# Mutations in a minibinder against a DUF4440 domain-containing protein

A strand histidine, met by glutamine, alanine and phenylalanine side chains of the starting binder, marked the site on the target, a DUF4440 domain-containing protein from Actinomycetes. The binder was a helical miniprotein of 71 residues. All structures, and every gain, loss or neutral effect, were computed rather than measured.

Target sequence: MTDDVAGRVIKAERDRTRCLLDVDRGTYDRLHAEEYRLCNPTGTVWTKAEYLDLLTTGRVVYRELELTGDVDAIVGTDVVVLRYRCFIELTVDGADIPRHEAWHTDVYTDAGGTWRCVWSQATGIMDLPTAAP

Starting binder sequence: SKPEEDERQYEAFAALIELDISAFSKKAKAAAGSDPKKAEEYLAEARHLRRNADELEARWKLKVEEYKAQQ

Structure prediction before any mutation:
């Protein structure tokens, strides 16, 4: 097996990141499955339609989505899981969210010859002590 | 620097939690007249997030004390 599948899905993820920055509806619709969900660092979940609405109305505006290292790909038969670290900076409803780093997990499936993202999950990177009981 | 980076990480996640609390509170207010059971579900979500925000803040304060002790 060549790395063609991993390379294609990694390119799709870079294109997906760009479409979030540029709010490119066509690319967004092509790269997200209808059942797509974004699991935010807070644990709240947005649907494909909700996330697009937030982007197109300017309620979410990304200033930075920068992959900061190698993208790790786990390749299955019709599923690819990407894992990577990124820097994120954005506004939400006009409030500035400071630049921060997160782990990102993205799951792609191949349906009908097209790789589409079905799940994104961001987990904040913080080294904080556990609060004493 | 590491302390400044950690502070930005904390501020970002704290802000995100506060925005979600506000969103659920707004949904609860909108549902209060027509669907009080749903309104209470939204309030429960907001209370859960508030507990998470309080815990995050407590952990951040411990980290700040660690940095002070290292100086």
């Amino acid at each position: 097996m060549t790395d063609d599948v991993a390379g294609r899905v990694i390119k799709a993820e870079r294109d997906r990141t760009r479409c979030l920055l540029d709010v490119d509806r066509g690319t967004y619709d092509r790269l997200h499955a209808e059942e797509y969900r974004l699991c935010n660092p807070t644990g709240t979940v947005w649907t494909k339609a909700e996330y697009l609405d937030l982007l197109t109305t300017g309620r979410v505006v990304y200033r930075e989505l920068e992959l900061t290292g190698d993208v790790d790909a786990i390749v299955g038969t019709d599923v690819v899981v990407l894992r990577y670290r990124c820097f994120i900076e954005l506004t939400v409803d006009g409030a500035d969210i400071p630049r921060h780093e997160a782990w990102h997990t993205d799951v792609y499936t191949d349906a009908g010859g097209t790789w589409r993202c079905v799940w994104s999950q961001a987990t904040g990177i913080m080294d904080l002590p556990t609060a004493a009981p | 620097s590491k302390p400044e980076e950690d502070e930005r990480q904390y501020e970002a996640f704290a802000a995100l939690i506060e925005l979600d609390i506000s969103a659920f509170s707004k949904k609860a207010k909108a549902a209060a007249g027509s669907d009080p059971k749903k309104a209470e579900e939204y309030l429960a979500e907001a209370r859960h997030l508030r507990r998470n925000a309080d815990e995050l803040e407590a952990r951040w304060k411990l980290k700040v004390e660690e940095y002070k002790a290292q100086q």

Binder helix 1 lay across target strands and loops around H100, while helix 2 met the target loop from D127 to A131. Each design was made from and compared with the template, meaning the best design up to that point.

## R59M

Binder R59, in helix 2, hydrogen-bonded to the backbone of target L128 and P129 and rested against L128 and A131. With R59M, the predicted hold on the target loosened. The complex could not be modelled reliably, but methionine's inability to donate those bonds was a plausible cause.

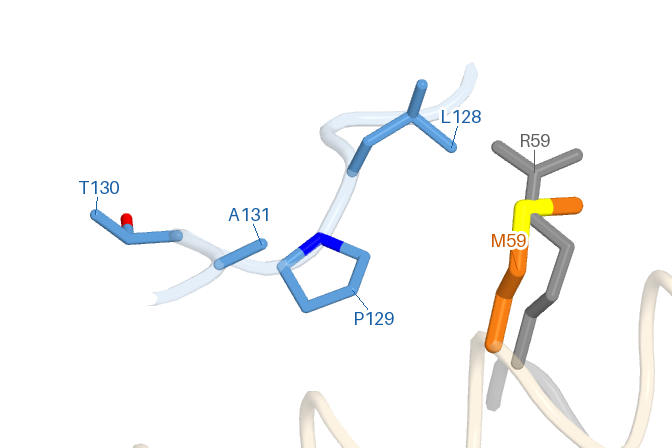
R59M beside target L128, P129, T130 and A131, with the old side chain gray, the new one orange and target residues blue. These views use one predicted model apiece and draw its polar contacts as dashes; the discussion ignores those that don't recur across predictions.

## R59D

The same loop-binding arginine was changed to aspartate. According to the model, R59D likely diminished binding. No dependable structure emerged, although a short, acidic side chain would be a poor partner for backbone carbonyls.

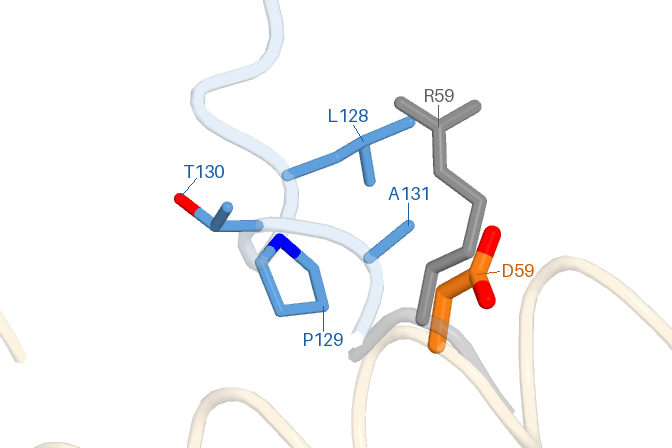
R59D with target residues L128 to A131.

## E11K

Binder E11, in helix 1, only grazed target P98. Its mutation to lysine was predicted to be unfavorable. The binder's placement became uncertain, and the faint original contact did not explain the loss.

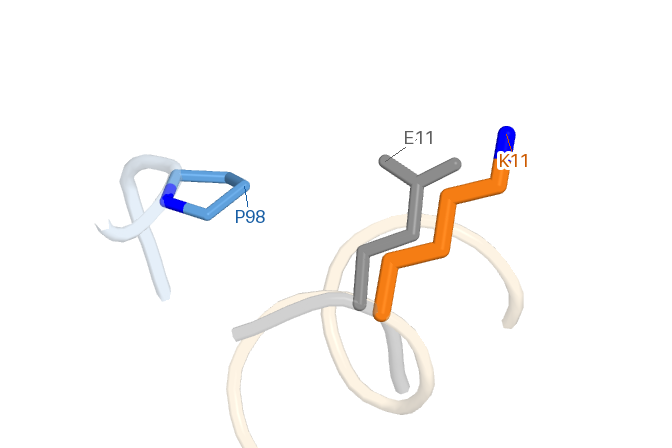
E11K beside target P98.

## K63I

Binder K63, in helix 2, formed a salt bridge with target D127, hydrogen-bonded to its backbone and lay against L128 and P129. With K63I, the computed grip weakened. The new contacts could not be assigned, but isoleucine can make neither polar interaction, which probably accounted for the decline.

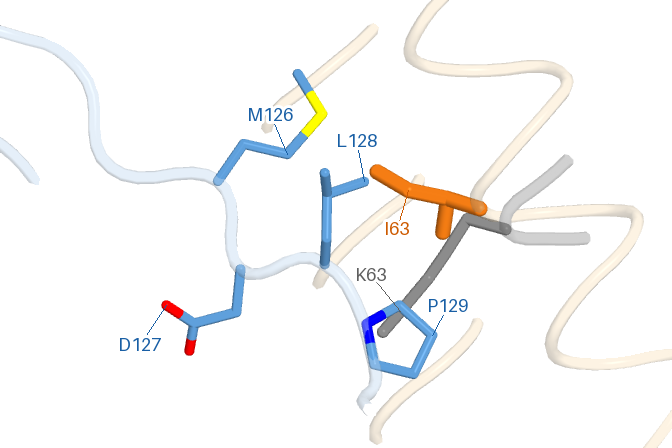
K63I with target M126, D127, L128 and P129.

## A15G

Binder A15, in helix 1, made marginal contact with target I97. The model indicated that A15G likely enhanced binding, and this design became the template. Glycine likewise only brushed I97, but binder L19 now packed against that residue. Removing the methyl group may have let the helix settle more closely.

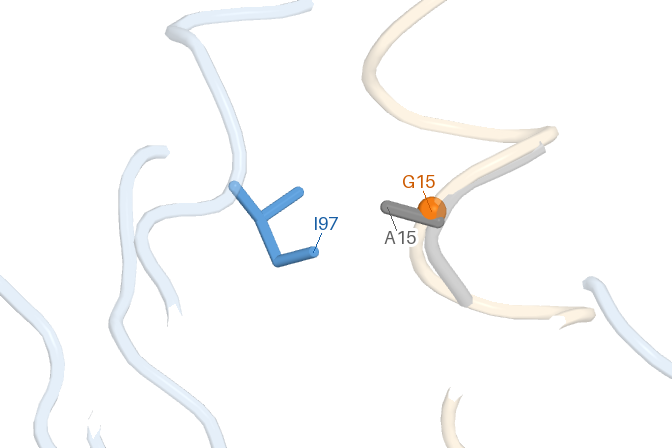
A15G beside target I97.

## L16F and E55W

Binder L16 in helix 1 contacted target I97, whereas binder E55 in helix 2 had no persistent partner. Together, L16F and E55W were computed to be unfavorable. The phenylalanine reached target P41, L90, I97 and H100, and the tryptophan skimmed L128. Binder L62 gained target P133, but binder R59 lost its hydrogen bond to target L128, and binder K63 its packing there. Disturbance of this loop may have outweighed the gains, though neither mutation was tested alone.

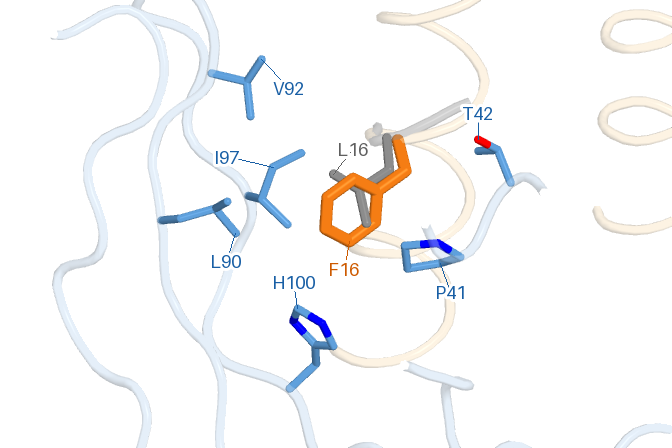
L16F among target P41, T42, L90, V92, I97 and H100.

## L62Q

Binder L62, in helix 2, sat against target P129 and A131. With L62Q, the modelled hold slackened. Glutamine kept only the P129 contact, suggesting that leucine better suited this nonpolar stretch.

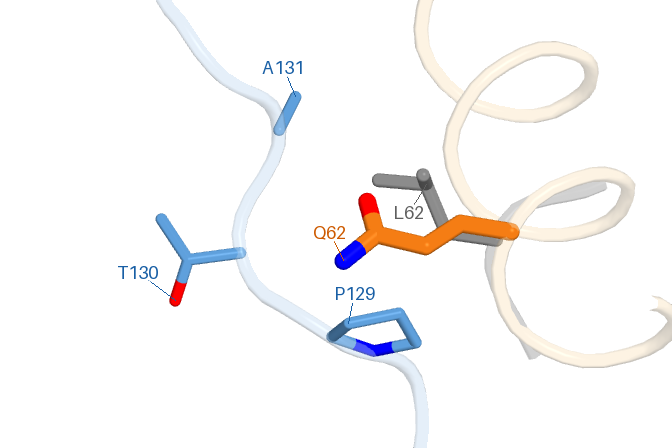
L62Q with target P129, T130 and A131.

## R59F and L62A

This design replaced both binder R59, bonded to the backbone of target L128 and P129, and binder L62, which covered target P129 and A131. By the model's estimate, R59F with L62A likely diminished binding greatly. No trustworthy arrangement was obtained. Lost hydrogen bonds and lost packing could both have contributed, but their effects were not separated.

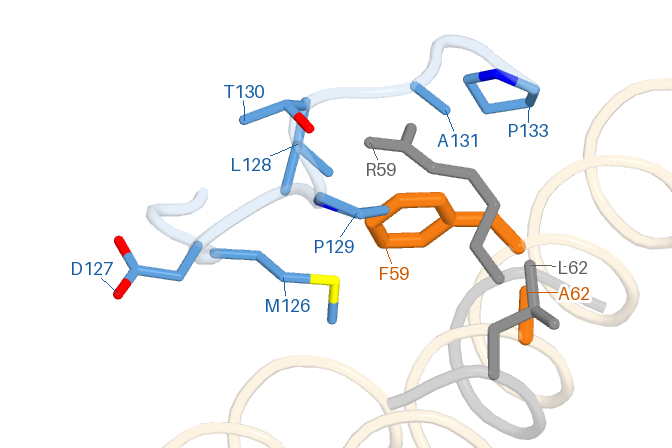
R59F and L62A along target M126 to A131 and P133.

## D20E

Binder D20, in helix 1, hydrogen-bonded to target T42 and T44. Lengthening it to glutamate was predicted to be unfavorable. E20 touched both threonines but bonded to neither, so the extra methylene probably carried the carboxylate out of position.

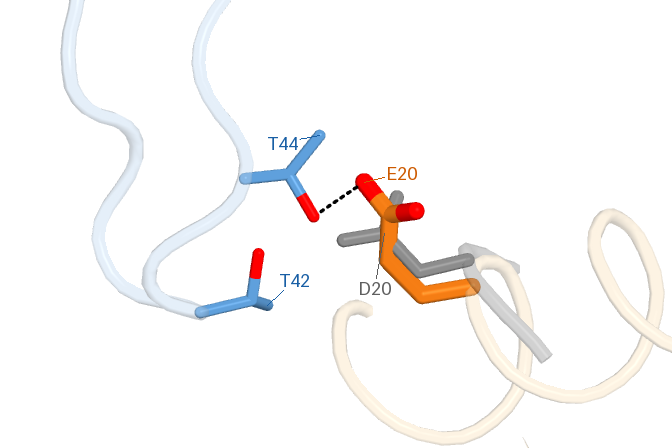
D20E beside target T42 and T44.

## R59T

Binder R59, still bonded to the backbone of target L128 and P129, was changed to threonine. With R59T, the predicted hold loosened sharply. The resulting geometry was unreliable, but threonine was presumably too short to reach the loop backbone.

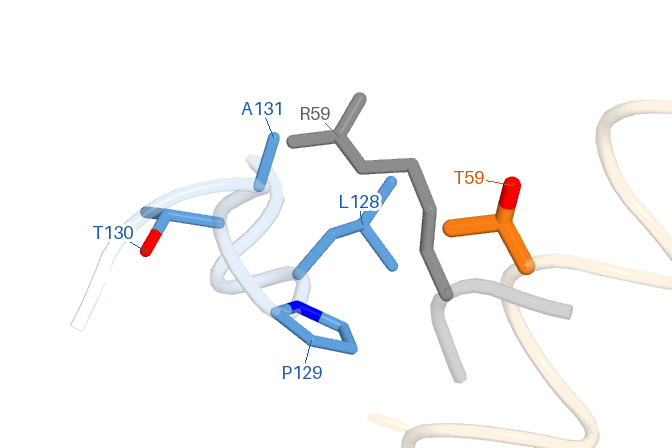
R59T with target residues L128 to A131.

## I17Y

Binder I17, in helix 1, scarcely reached target T42 in the template. The calculations suggested that I17Y likely strengthened binding, and it was carried forward with A15G. Tyrosine packed against T42, while binder L16 gained target P41 and binder L49 gained target T44. Binder L56 lost target M126. The larger ring may have filled space beside T42 and improved the neighboring fit.

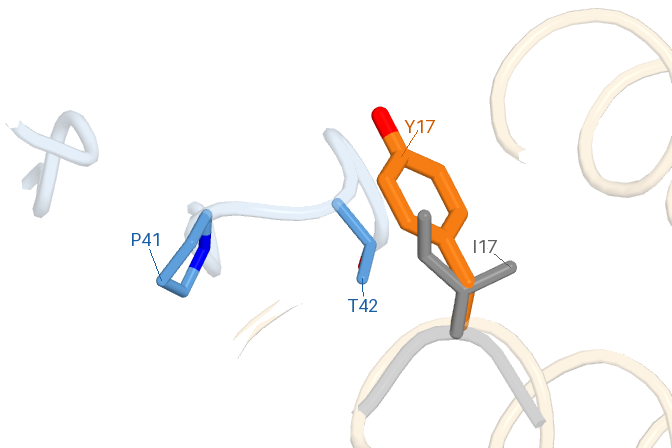
I17Y beside target P41 and T42.

## R59M on the A15G, I17Y template

In this template, binder R59 retained its bonds to the backbone of target L128 and P129 and its packing with L128. R59M was again computed to be unfavorable. Methionine touched only P129. Binder K63 lost its backbone bond to target D127, and binder Q9 and F13 lost target M126 and P41, respectively. Binder L56 regained M126 and binder K2 formed a salt bridge with D127, although binder D6 brought a like charge nearby. Nonpolar contact apparently could not replace the arginine's hydrogen bonds.

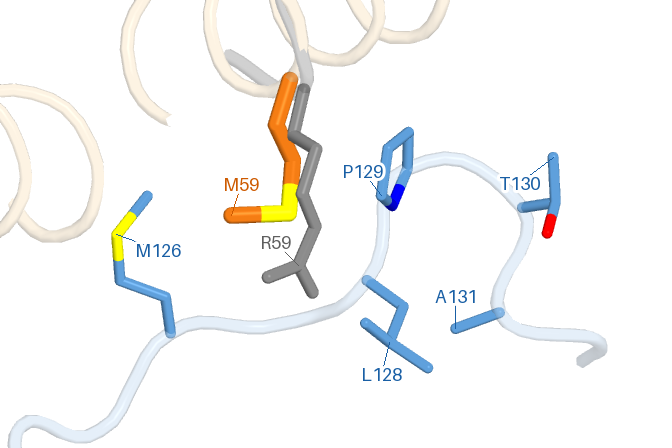
R59M with target M126 and L128 to A131.

## L19F

Binder L19, in helix 1, lay against target V92, A95 and I97. With L19F, the predicted hold tightened, and the mutation joined the template. Phenylalanine kept V92 and exchanged the other contacts for target W46, R59, V60 and D93, while binder R8 gained target P98. The broad ring probably spanned this largely hydrophobic patch better than leucine.

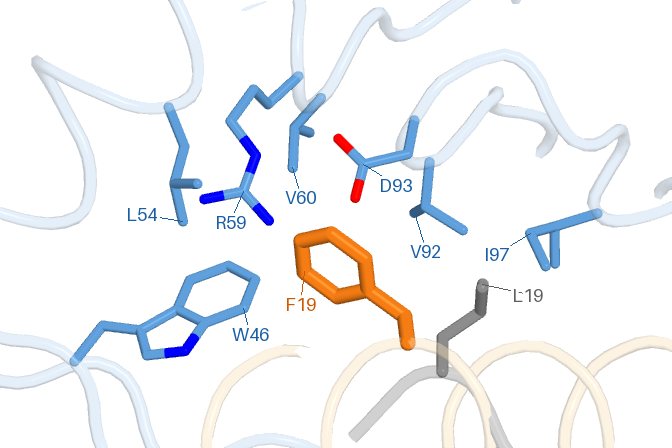
L19F among target W46, L54, R59, V60, V92, D93 and I97.

## A12V

Binder A12, in helix 1, fitted against target P98 and H100. According to the model, A12V likely reduced binding by a large margin. Valine added target I97, but binder Q9 lost its packing with H100 and its bonds to the backbone of target E101 and I125. New contacts from binder Q9 and K2 to target D127, and from binder F19 to target L54, did not compensate. The branched side chain may have wedged Q9 out of its site.

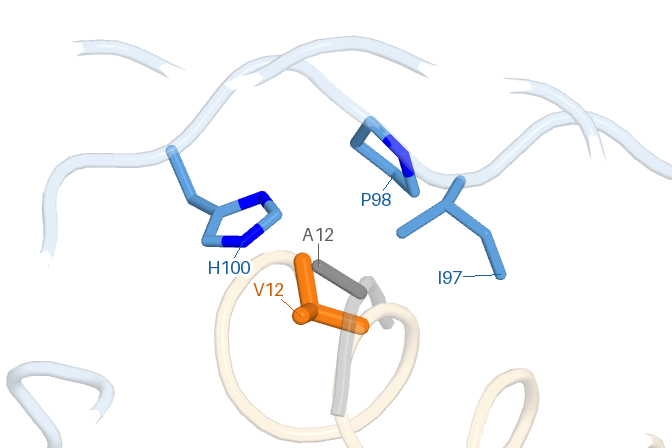
A12V beside target I97, P98 and H100.

## F13Q

Binder F13, in helix 1, contacted target P41, H100, G124 and M126. F13Q had essentially no predicted effect, and the template was retained. Glutamine kept P41 and M126 and hydrogen-bonded to the P41 backbone. Among other shifts, binder D20 gained a bond to target N40, and binder F19 traded target W46 for L54. The polar gains may have balanced the lost aromatic packing.

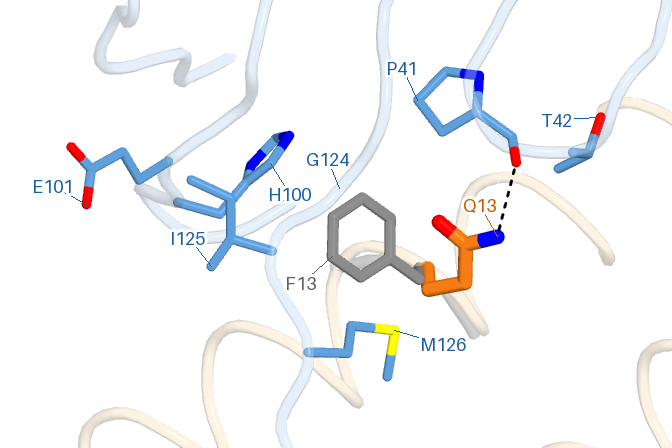
F13Q among target P41, H100, G124 and M126.

## F13Q and A23D

The replacement of binder F13, which lay against target P41, H100, G124 and M126, was next paired with a mutation at A23, a helix 1 residue without a stable target contact. With F13Q and A23D, the computed hold tightened, and both entered the template. Q13 again bonded to the P41 backbone, and D23 formed a salt bridge with target R59. Binder Q9 shifted from target M126 to I125, binder L56 and W60 gained target M126 and L128, respectively, and binder F19 lost target V60. Because F13Q alone was neutral, the gain probably came from A23D and its charge pairing, at least alongside Q13.

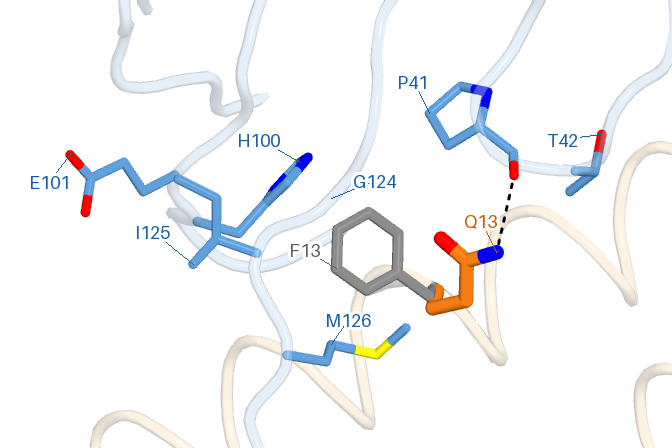
F13Q with target P41, T42, H100 and M126.

## L49A

Binder L49, in helix 2, leaned on target T44. From the model's estimate, L49A likely left binding about the same, and it was not adopted. Alanine made no lasting target contact, and binder D20 lost its packing with T44, suggesting that these contacts contributed little.

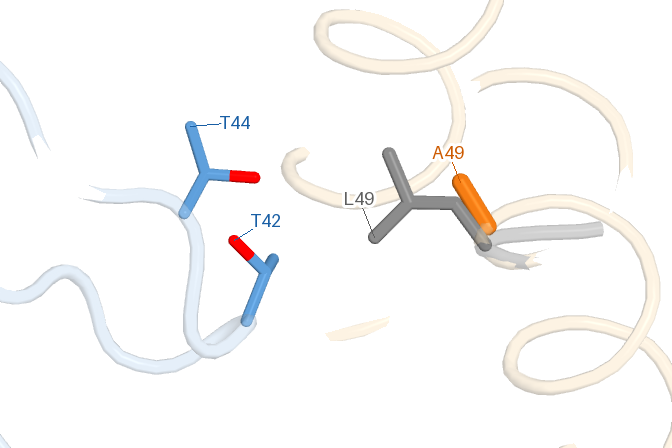
L49A beside target T42 and T44.

## The design carrying F13Q, A15G, I17Y, L19F and A23D

The best design overall combined these five helix 1 mutations. It was predicted to bind far better than the starting design, and its interface was modelled with confidence.

Final binder sequence: SKPEEDERQYEAQAGLYEFDISDFSKKAKAAAGSDPKKAEEYLAEARHLRRNADELEARWKLKVEEYKAQQ

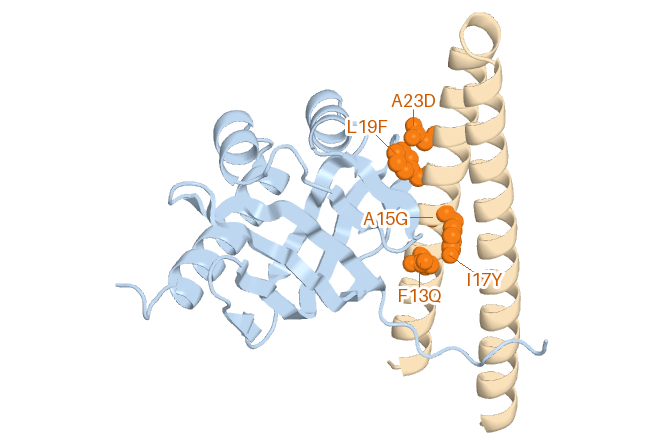
The whole final complex, with the target pale blue, the binder pale orange and side chains that differ from the start as orange spheres.

In binder helix 2, the predictions favored long, basic side chains facing the target loop: arginine at 59 for the backbone of L128 and P129, and lysine at 63 for D127. Leucine at 62 supplied nonpolar contact with target P129.

In helix 1, they favored small residues at 12 and 15, near target I97, P98 and H100, with Q9 bonded to the backbone of target E101 and I125. Aromatic rings were preferred at 17, against target T42, and at 19, against target W46 and V92. Aspartate suited position 20, bonding to target T42 and T44, and position 23, opposite target R59. Position 13 accepted phenylalanine or glutamine, and position 49 leucine or alanine.

The predictions disfavored every tested replacement of binder R59, as well as isoleucine at 63, glutamine at 62, a bulkier valine at 12, a longer acid at 20, lysine at 11, and L16F combined with E55W. Added packing generally failed to pay where hydrogen bonds to the target backbone were lost.